Client: The target is probable GH family 25 lysozyme 4 from Dictyostelium discoideum: FSGVDISQGSSVGDFQCMLNQGFEFAIIRGYMETGQVDPEVVNSIACAREAGVEYVDTYLFPCFNCGNPQDQGPALVNYLSGYNANYGMVWLDIESSDWSGDQSANVAFFEGLISGLQSVGAHIGVYTSASQWIPIMGGYTGGSEFPLWYANWDGVQSFDDFSAFGGWSTPAIKQYNDGGSNCGVGYDFNWYPN

The starting design is a 94-residue minibinder: QVNFFELSSFDLMMAMAFYLEKYGDEVLASGDPEAIELYRKYRAYANSGVNDEKGNRLIEAFIELLRRMSPEERENLAREFERELRRFERRRRQ

What does the site look like?

Consultant: Binder helix 1 lies on a hydrophobic patch at target I134, P135 and I136. Helix 2 and the following loop hydrogen-bond to target backbone at G139 and from A164 to G167. Helix 4 brings arginines to an acidic region that includes target D5, D93, E95 and D188. Every structure and binding effect here is a computational prediction, not a measurement. Each mutant is built from, and compared with, the best binder so far, the incumbent.

Client: A46V with F88H: good idea or bad idea for binding?

Consultant: Neither, really; predicted binding holds steady. In helix 2, valine keeps the backbone bond to target G166 and reaches I134, which binder Y42 and Y45 stop touching. In helix 4, histidine hydrogen-bonds to target Q132 but gives up phenylalanine's contacts with E95, Y127 and W153. Neither edit is kept.

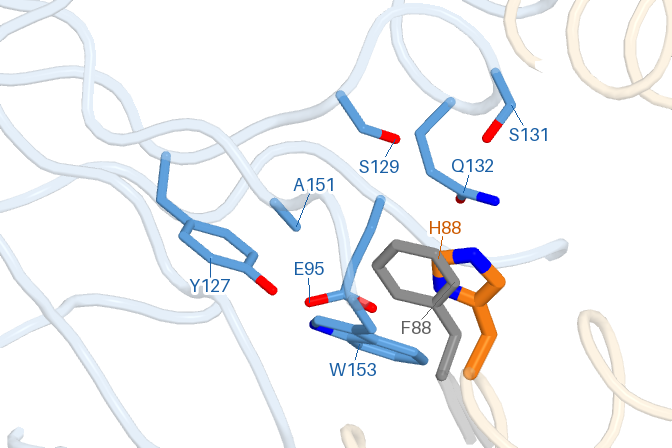
F88H near target E95, Q132 and W153, with the old side chain gray, the new one orange and target residues blue. In every panel, a dashed line is a polar contact in that particular model; the discussion ignores those that don't recur across predictions.

Client: Would F88R bind better or worse than the incumbent?

Consultant: Better, by prediction, and it becomes the incumbent. Arginine leaves target Y127 and W153 but stays against Q132 and forms a salt bridge with E95, a plausible benefit of placing positive charge beside an acid. Binder F10 also spreads onto target W99, S100 and G101, so the gain may not be purely local.

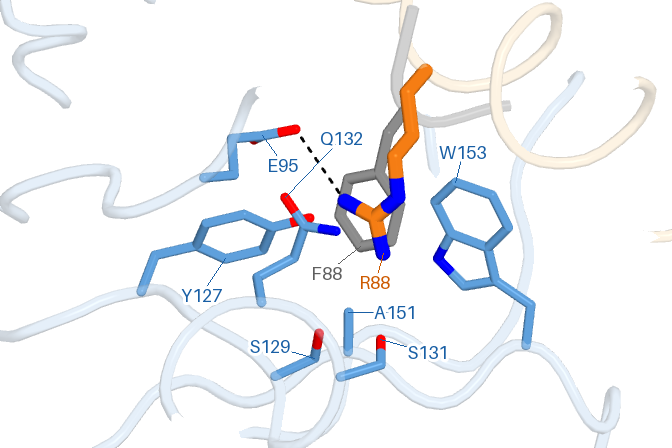
F88R among target E95, Y127, Q132 and W153.

Client: Which direction does affinity move with E21D and R88H?

Consultant: Nowhere; computed affinity stays put, as does the incumbent. The shorter aspartate in helix 1 keeps target A130 but loses S131. Histidine trades the salt bridge for packing against target F61, E95 and S96 and a backbone hydrogen bond, which may compensate.

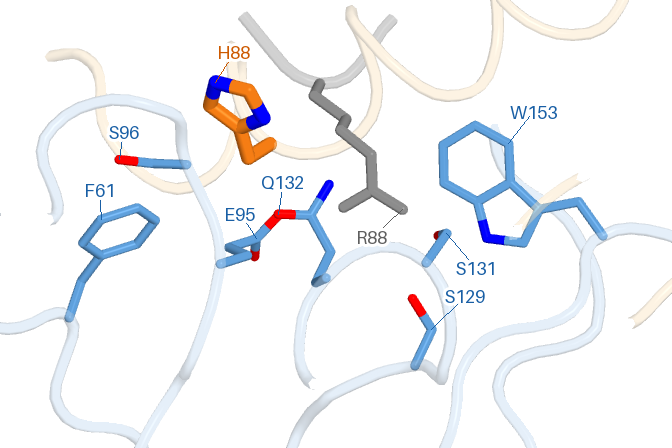
R88H beside target F61, E95 and S96.

Client: Is combining M14E, E21D and E84N a good idea?

Consultant: It makes little difference to predicted binding, so none is kept. In helix 1, glutamate loses methionine's contact with target I136 but hydrogen-bonds to Q132, while the aspartate only grazes A130. Binder position 84, in helix 4, is marginal before and after.

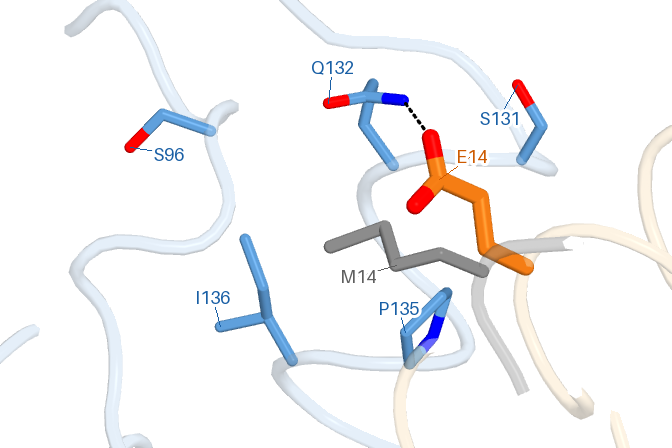
M14E near target Q132, P135 and I136.

Client: Would E84N alone bind better or worse?

Consultant: Neither; it is modelled as about the same, and the incumbent stands. Both side chains merely brush target W153, so there seems little for the charge to do here.

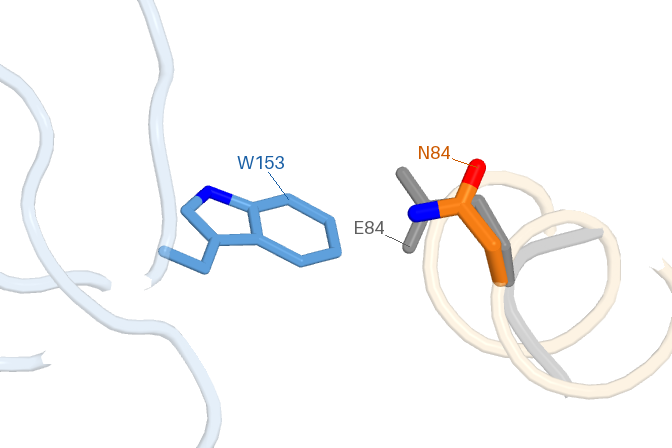
E84N beside target W153.

Client: Which way does affinity go with K54P and R88F?

Consultant: It is expected to stay put, and both are set aside. Position 54, in binder helix 3, has no lasting target contact either way. Phenylalanine replaces the salt bridge to target E95 with packing that includes Y127, A151 and W153. Arginine's earlier advantage does not show in this pairing, and the contacts don't say why.

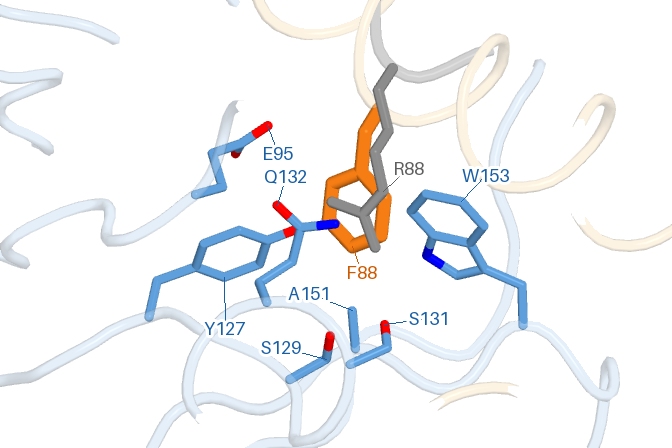
R88F among target E95, Y127, A151 and W153.

Client: F10S, Y45Q and D52N: good idea or bad?

Consultant: Bad idea; predicted binding drops, and the incumbent stays. Binder F10 covers target S97, W99 to G101, P135 and I136, whereas serine holds none of them. Glutamine at 45 gains a backbone bond to target G139 but loses tyrosine's hydrogen bond to Q103 and its packing against I134 and G138. Binder position 52 remains peripheral. Losing aromatic surface is the likely cost, though no edit is isolated.

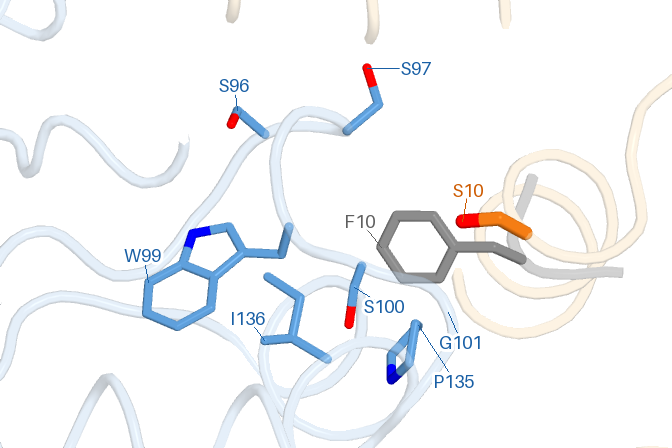
F10S near target S97, W99, P135 and I136.

Client: Would a mutant with N47E, S48E and Q94R bind better or worse?

Consultant: Better in the prediction, so all three enter the incumbent. At the end of helix 2, glutamate bonds to the backbone of target F165 and G167, where asparagine reaches A164, G166 and G167. Binder loop position 48 still only skims target G139. The terminal arginine gives up glutamine's packing against target Q8 and sits loosely near S7, Q8, R29 and D188. These contacts don't explain the gain.

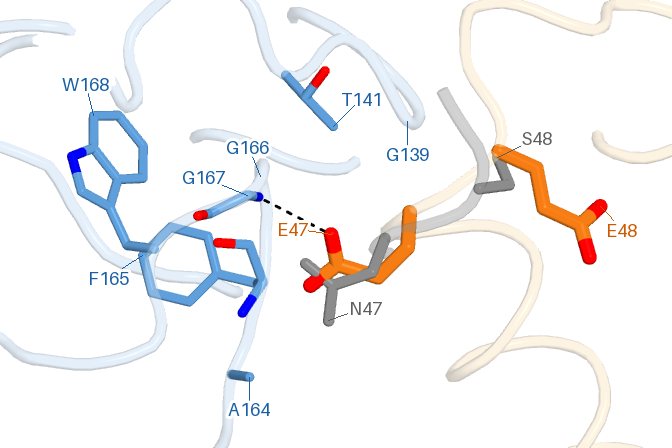
N47E and S48E near target G139, F165 and G167.

Client: Where does R91K take affinity?

Consultant: Nowhere much, as computed, so arginine stays. In helix 4, binder R91 forms salt bridges with target D5, E95 and D188. Lysine retains only the D188 bridge but hydrogen-bonds to target Y127 and Q175. A long, positive side chain may be what matters in this acidic region.

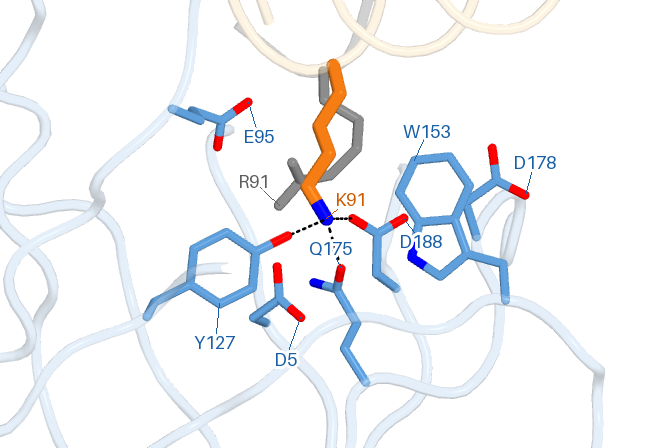
R91K among target D5, E95, Y127, Q175 and D188.

Client: How about Y42L, Y45L and E47F: good or bad for binding?

Consultant: Bad; predicted binding falls sharply, and the mutant is discarded. It has no reliable modelled placement, so its contacts are unknown. In the incumbent, both tyrosines rest on target I134, and binder Y45 and E47 hydrogen-bond to the target. Leucine and phenylalanine side chains cannot make those bonds, which may contribute, but the blame can't be divided.

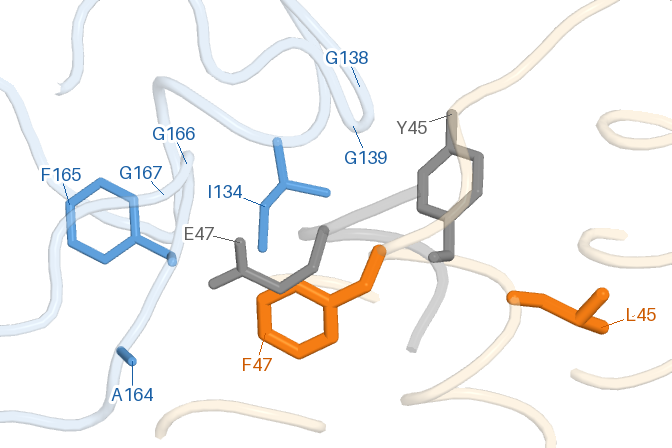
E47F and Y45L with target I134, G138, F165 and G167.

Client: Would R94Q bind better or worse than the incumbent?

Consultant: About the same, by prediction, and arginine remains. Either residue lies loosely by target S7, Q8 and R29. That suggests the earlier three-edit gain owes little to the binder's terminus.

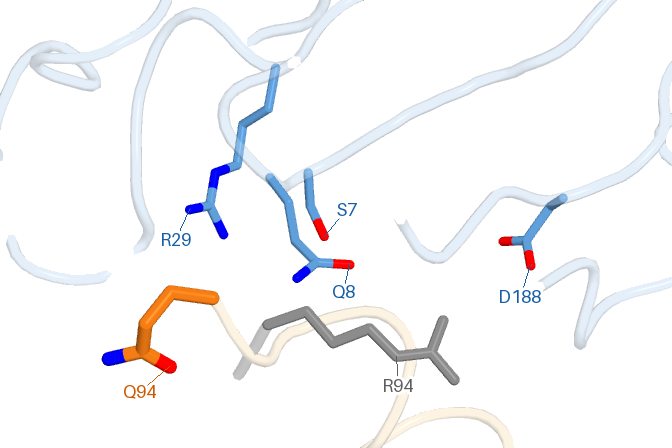
R94Q near target S7, Q8, R29 and D188.

Client: Which direction does affinity move with E47N and E84N?

Consultant: Upward in the prediction, making this the incumbent. Asparagine at 47 again bonds to the backbone of target A164, G166 and G167, and binder A46 regains target F165. An amide can both donate and accept hydrogen bonds, which may suit exposed backbone. Binder position 84 loses its faint touch on target W153. Since E84N alone is neutral in an earlier design, E47N is the likelier contributor, which would mean the earlier gain comes despite N47E.

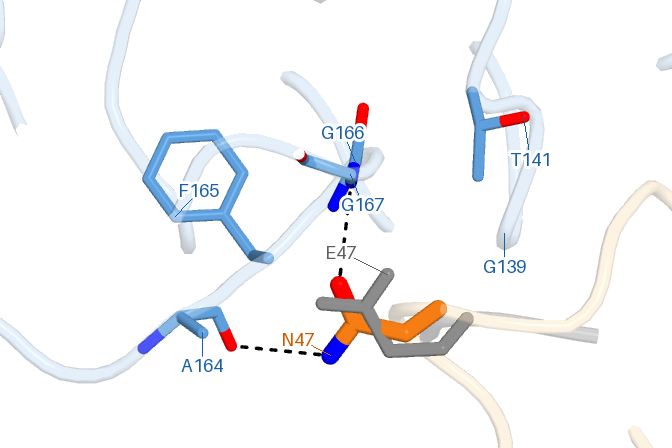
E47N beside target A164, F165, G166 and G167.

Client: G49Q: good idea or bad idea?

Consultant: Bad idea; modelled binding drops, so glycine stays. This binder loop residue loses its backbone bond to target G139, and neighbouring binder E48 bonds to target G139 and Y140 instead. Binder N47 also loses its bond to target G167. Glycine's small size and flexibility probably let the loop fit in a way that a side chain disturbs.

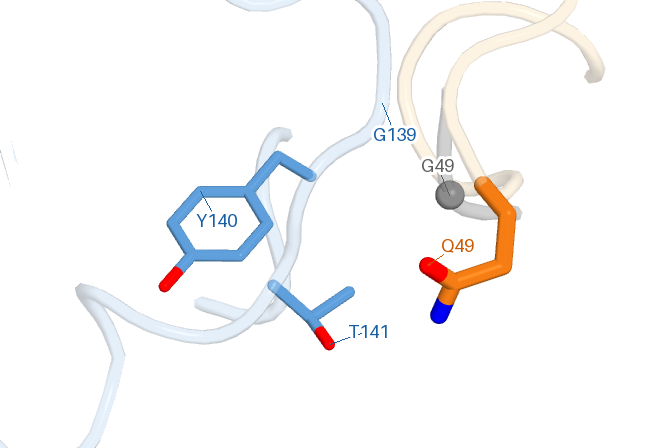
G49Q near target G139, Y140 and T141.

Client: Would Y42L, N47V and R87I together bind better or worse?

Consultant: Worse, as predicted here, and none is carried forward. Leucine still touches target I134. Valine stays against target F165 but cannot reproduce asparagine's bonds to the backbone. Isoleucine, in helix 4, still meets target W153 and D178 but loses the D178 salt bridge and N177 hydrogen bond. Packing survives at all three positions, so lost polar contacts are a reasonable, if unseparated, explanation.

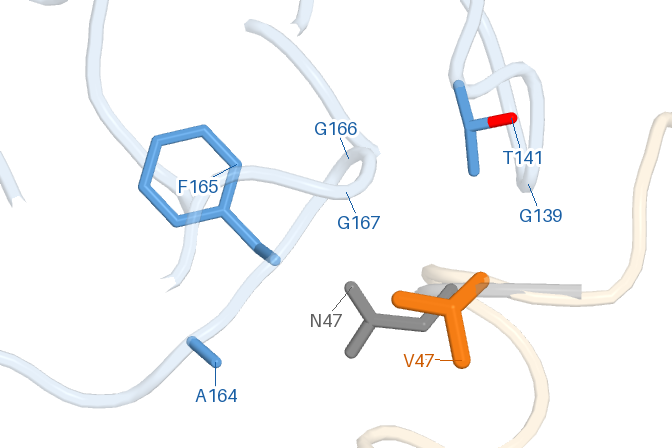
N47V beside target A164, F165, G166 and G167.

Client: Which way does affinity move with R88F and R94Q?

Consultant: Computed affinity stays level, and the incumbent holds. Phenylalanine exchanges the salt bridge to target E95 and hydrogen bond to S129 for packing against E95 and W153. Glutamine gives up the salt bridge that binder R94 now makes with target D188, but gains backbone bonds with S7 and Q8. Both positions appear to have alternative ways to fit.

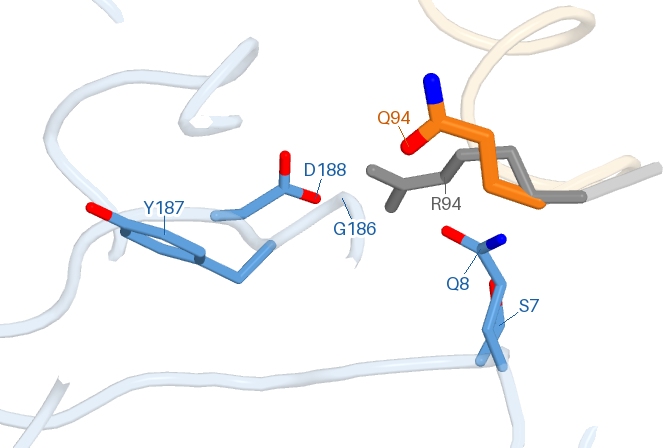
R94Q near target S7, Q8 and D188.

Client: M13Y, G49L and R91Y: good or bad for binding?

Consultant: Bad; predicted binding drops steeply, and the edits are dropped too. Tyrosine at 13 rests on target P135 just as methionine does. Leucine at 49 loses the backbone bond to target G139, echoing G49Q. Tyrosine at 91 hydrogen-bonds to target D5, Q175 and D188 but forfeits salt bridges to D5, D93, E95 and D188. The disturbed loop and the missing charge could both contribute.

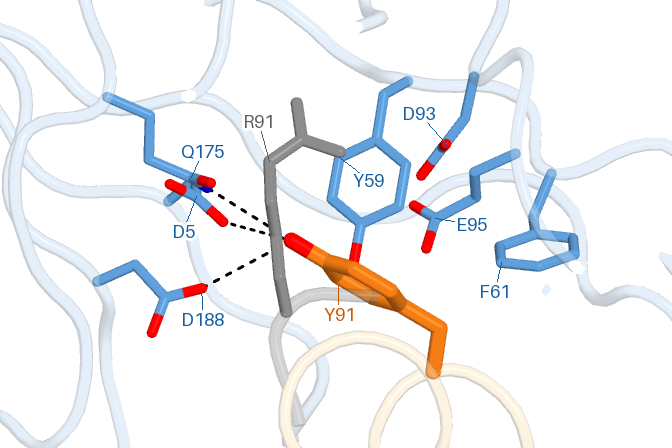
R91Y among target D5, E95, Q175 and D188, with the old binder laid onto the new pose.

Client: Would Y42M, R91T and R92K bind better or worse?

Consultant: Far worse, by prediction, so the incumbent stays. Methionine keeps the contact with target I134. Threonine, short and neutral, loses all the salt bridges of binder R91. Lysine at 92 pairs with target D5 and D93, abandoning arginine's partners E33 and D98. One positive residue seemingly cannot serve both acidic patches, though these edits aren't tested separately.

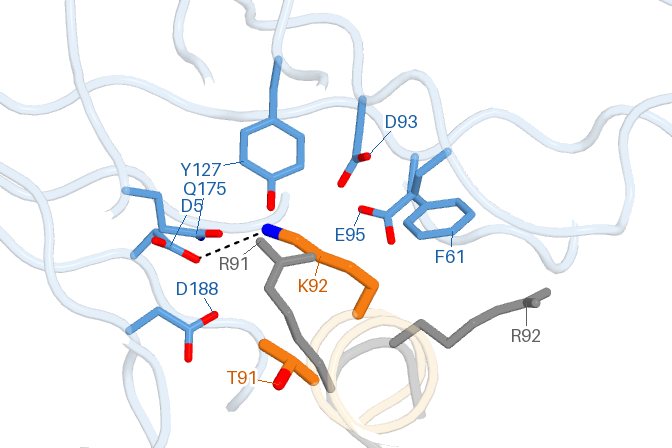
R92K and R91T among target D5, D93, E95 and D188.

Client: Which design comes out best overall?

Consultant: The one carrying S48E, E84N, F88R and Q94R, with asparagine restored at 47. It is predicted to bind far better than the start, with a confidently modelled interface: QVNFFELSSFDLMMAMAFYLEKYGDEVLASGDPEAIELYRKYRAYANEGVNDEKGNRLIEAFIELLRRMSPEERENLAREFERNLRRRERRRRR

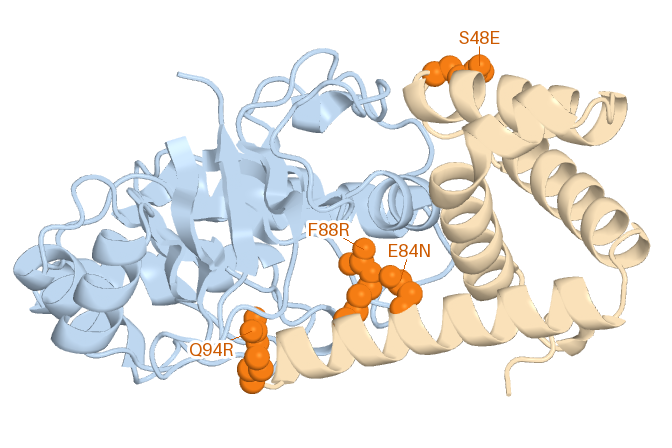
The whole final complex, with the target pale blue, the binder pale orange and side chains that differ from the start as orange spheres.

Client: So what does this target want from a binder?

Consultant: The predictions favor long, positive side chains on helix 4, facing the target's acids: arginine or lysine at 91, with arginines at 87 and 92. Arginine at 88 helps as a single edit, although phenylalanine and histidine hold level in combinations. On helices 1 and 2, they favor keeping aromatic F10 and Y45 over the target's I134 to I136 patch, on evidence from combined edits. Against exposed target backbone, they favor a hydrogen-bonding side chain at binder 47, preferably asparagine, and glycine at 49. Binder E48 may help but is never isolated, while positions 21, 84 and 94 look tolerant.

They argue against adding a side chain at 49 and, less directly, against neutral residues at 87 or 91, hydrophobic ones at 47, and stripping the rings from 10 and 45.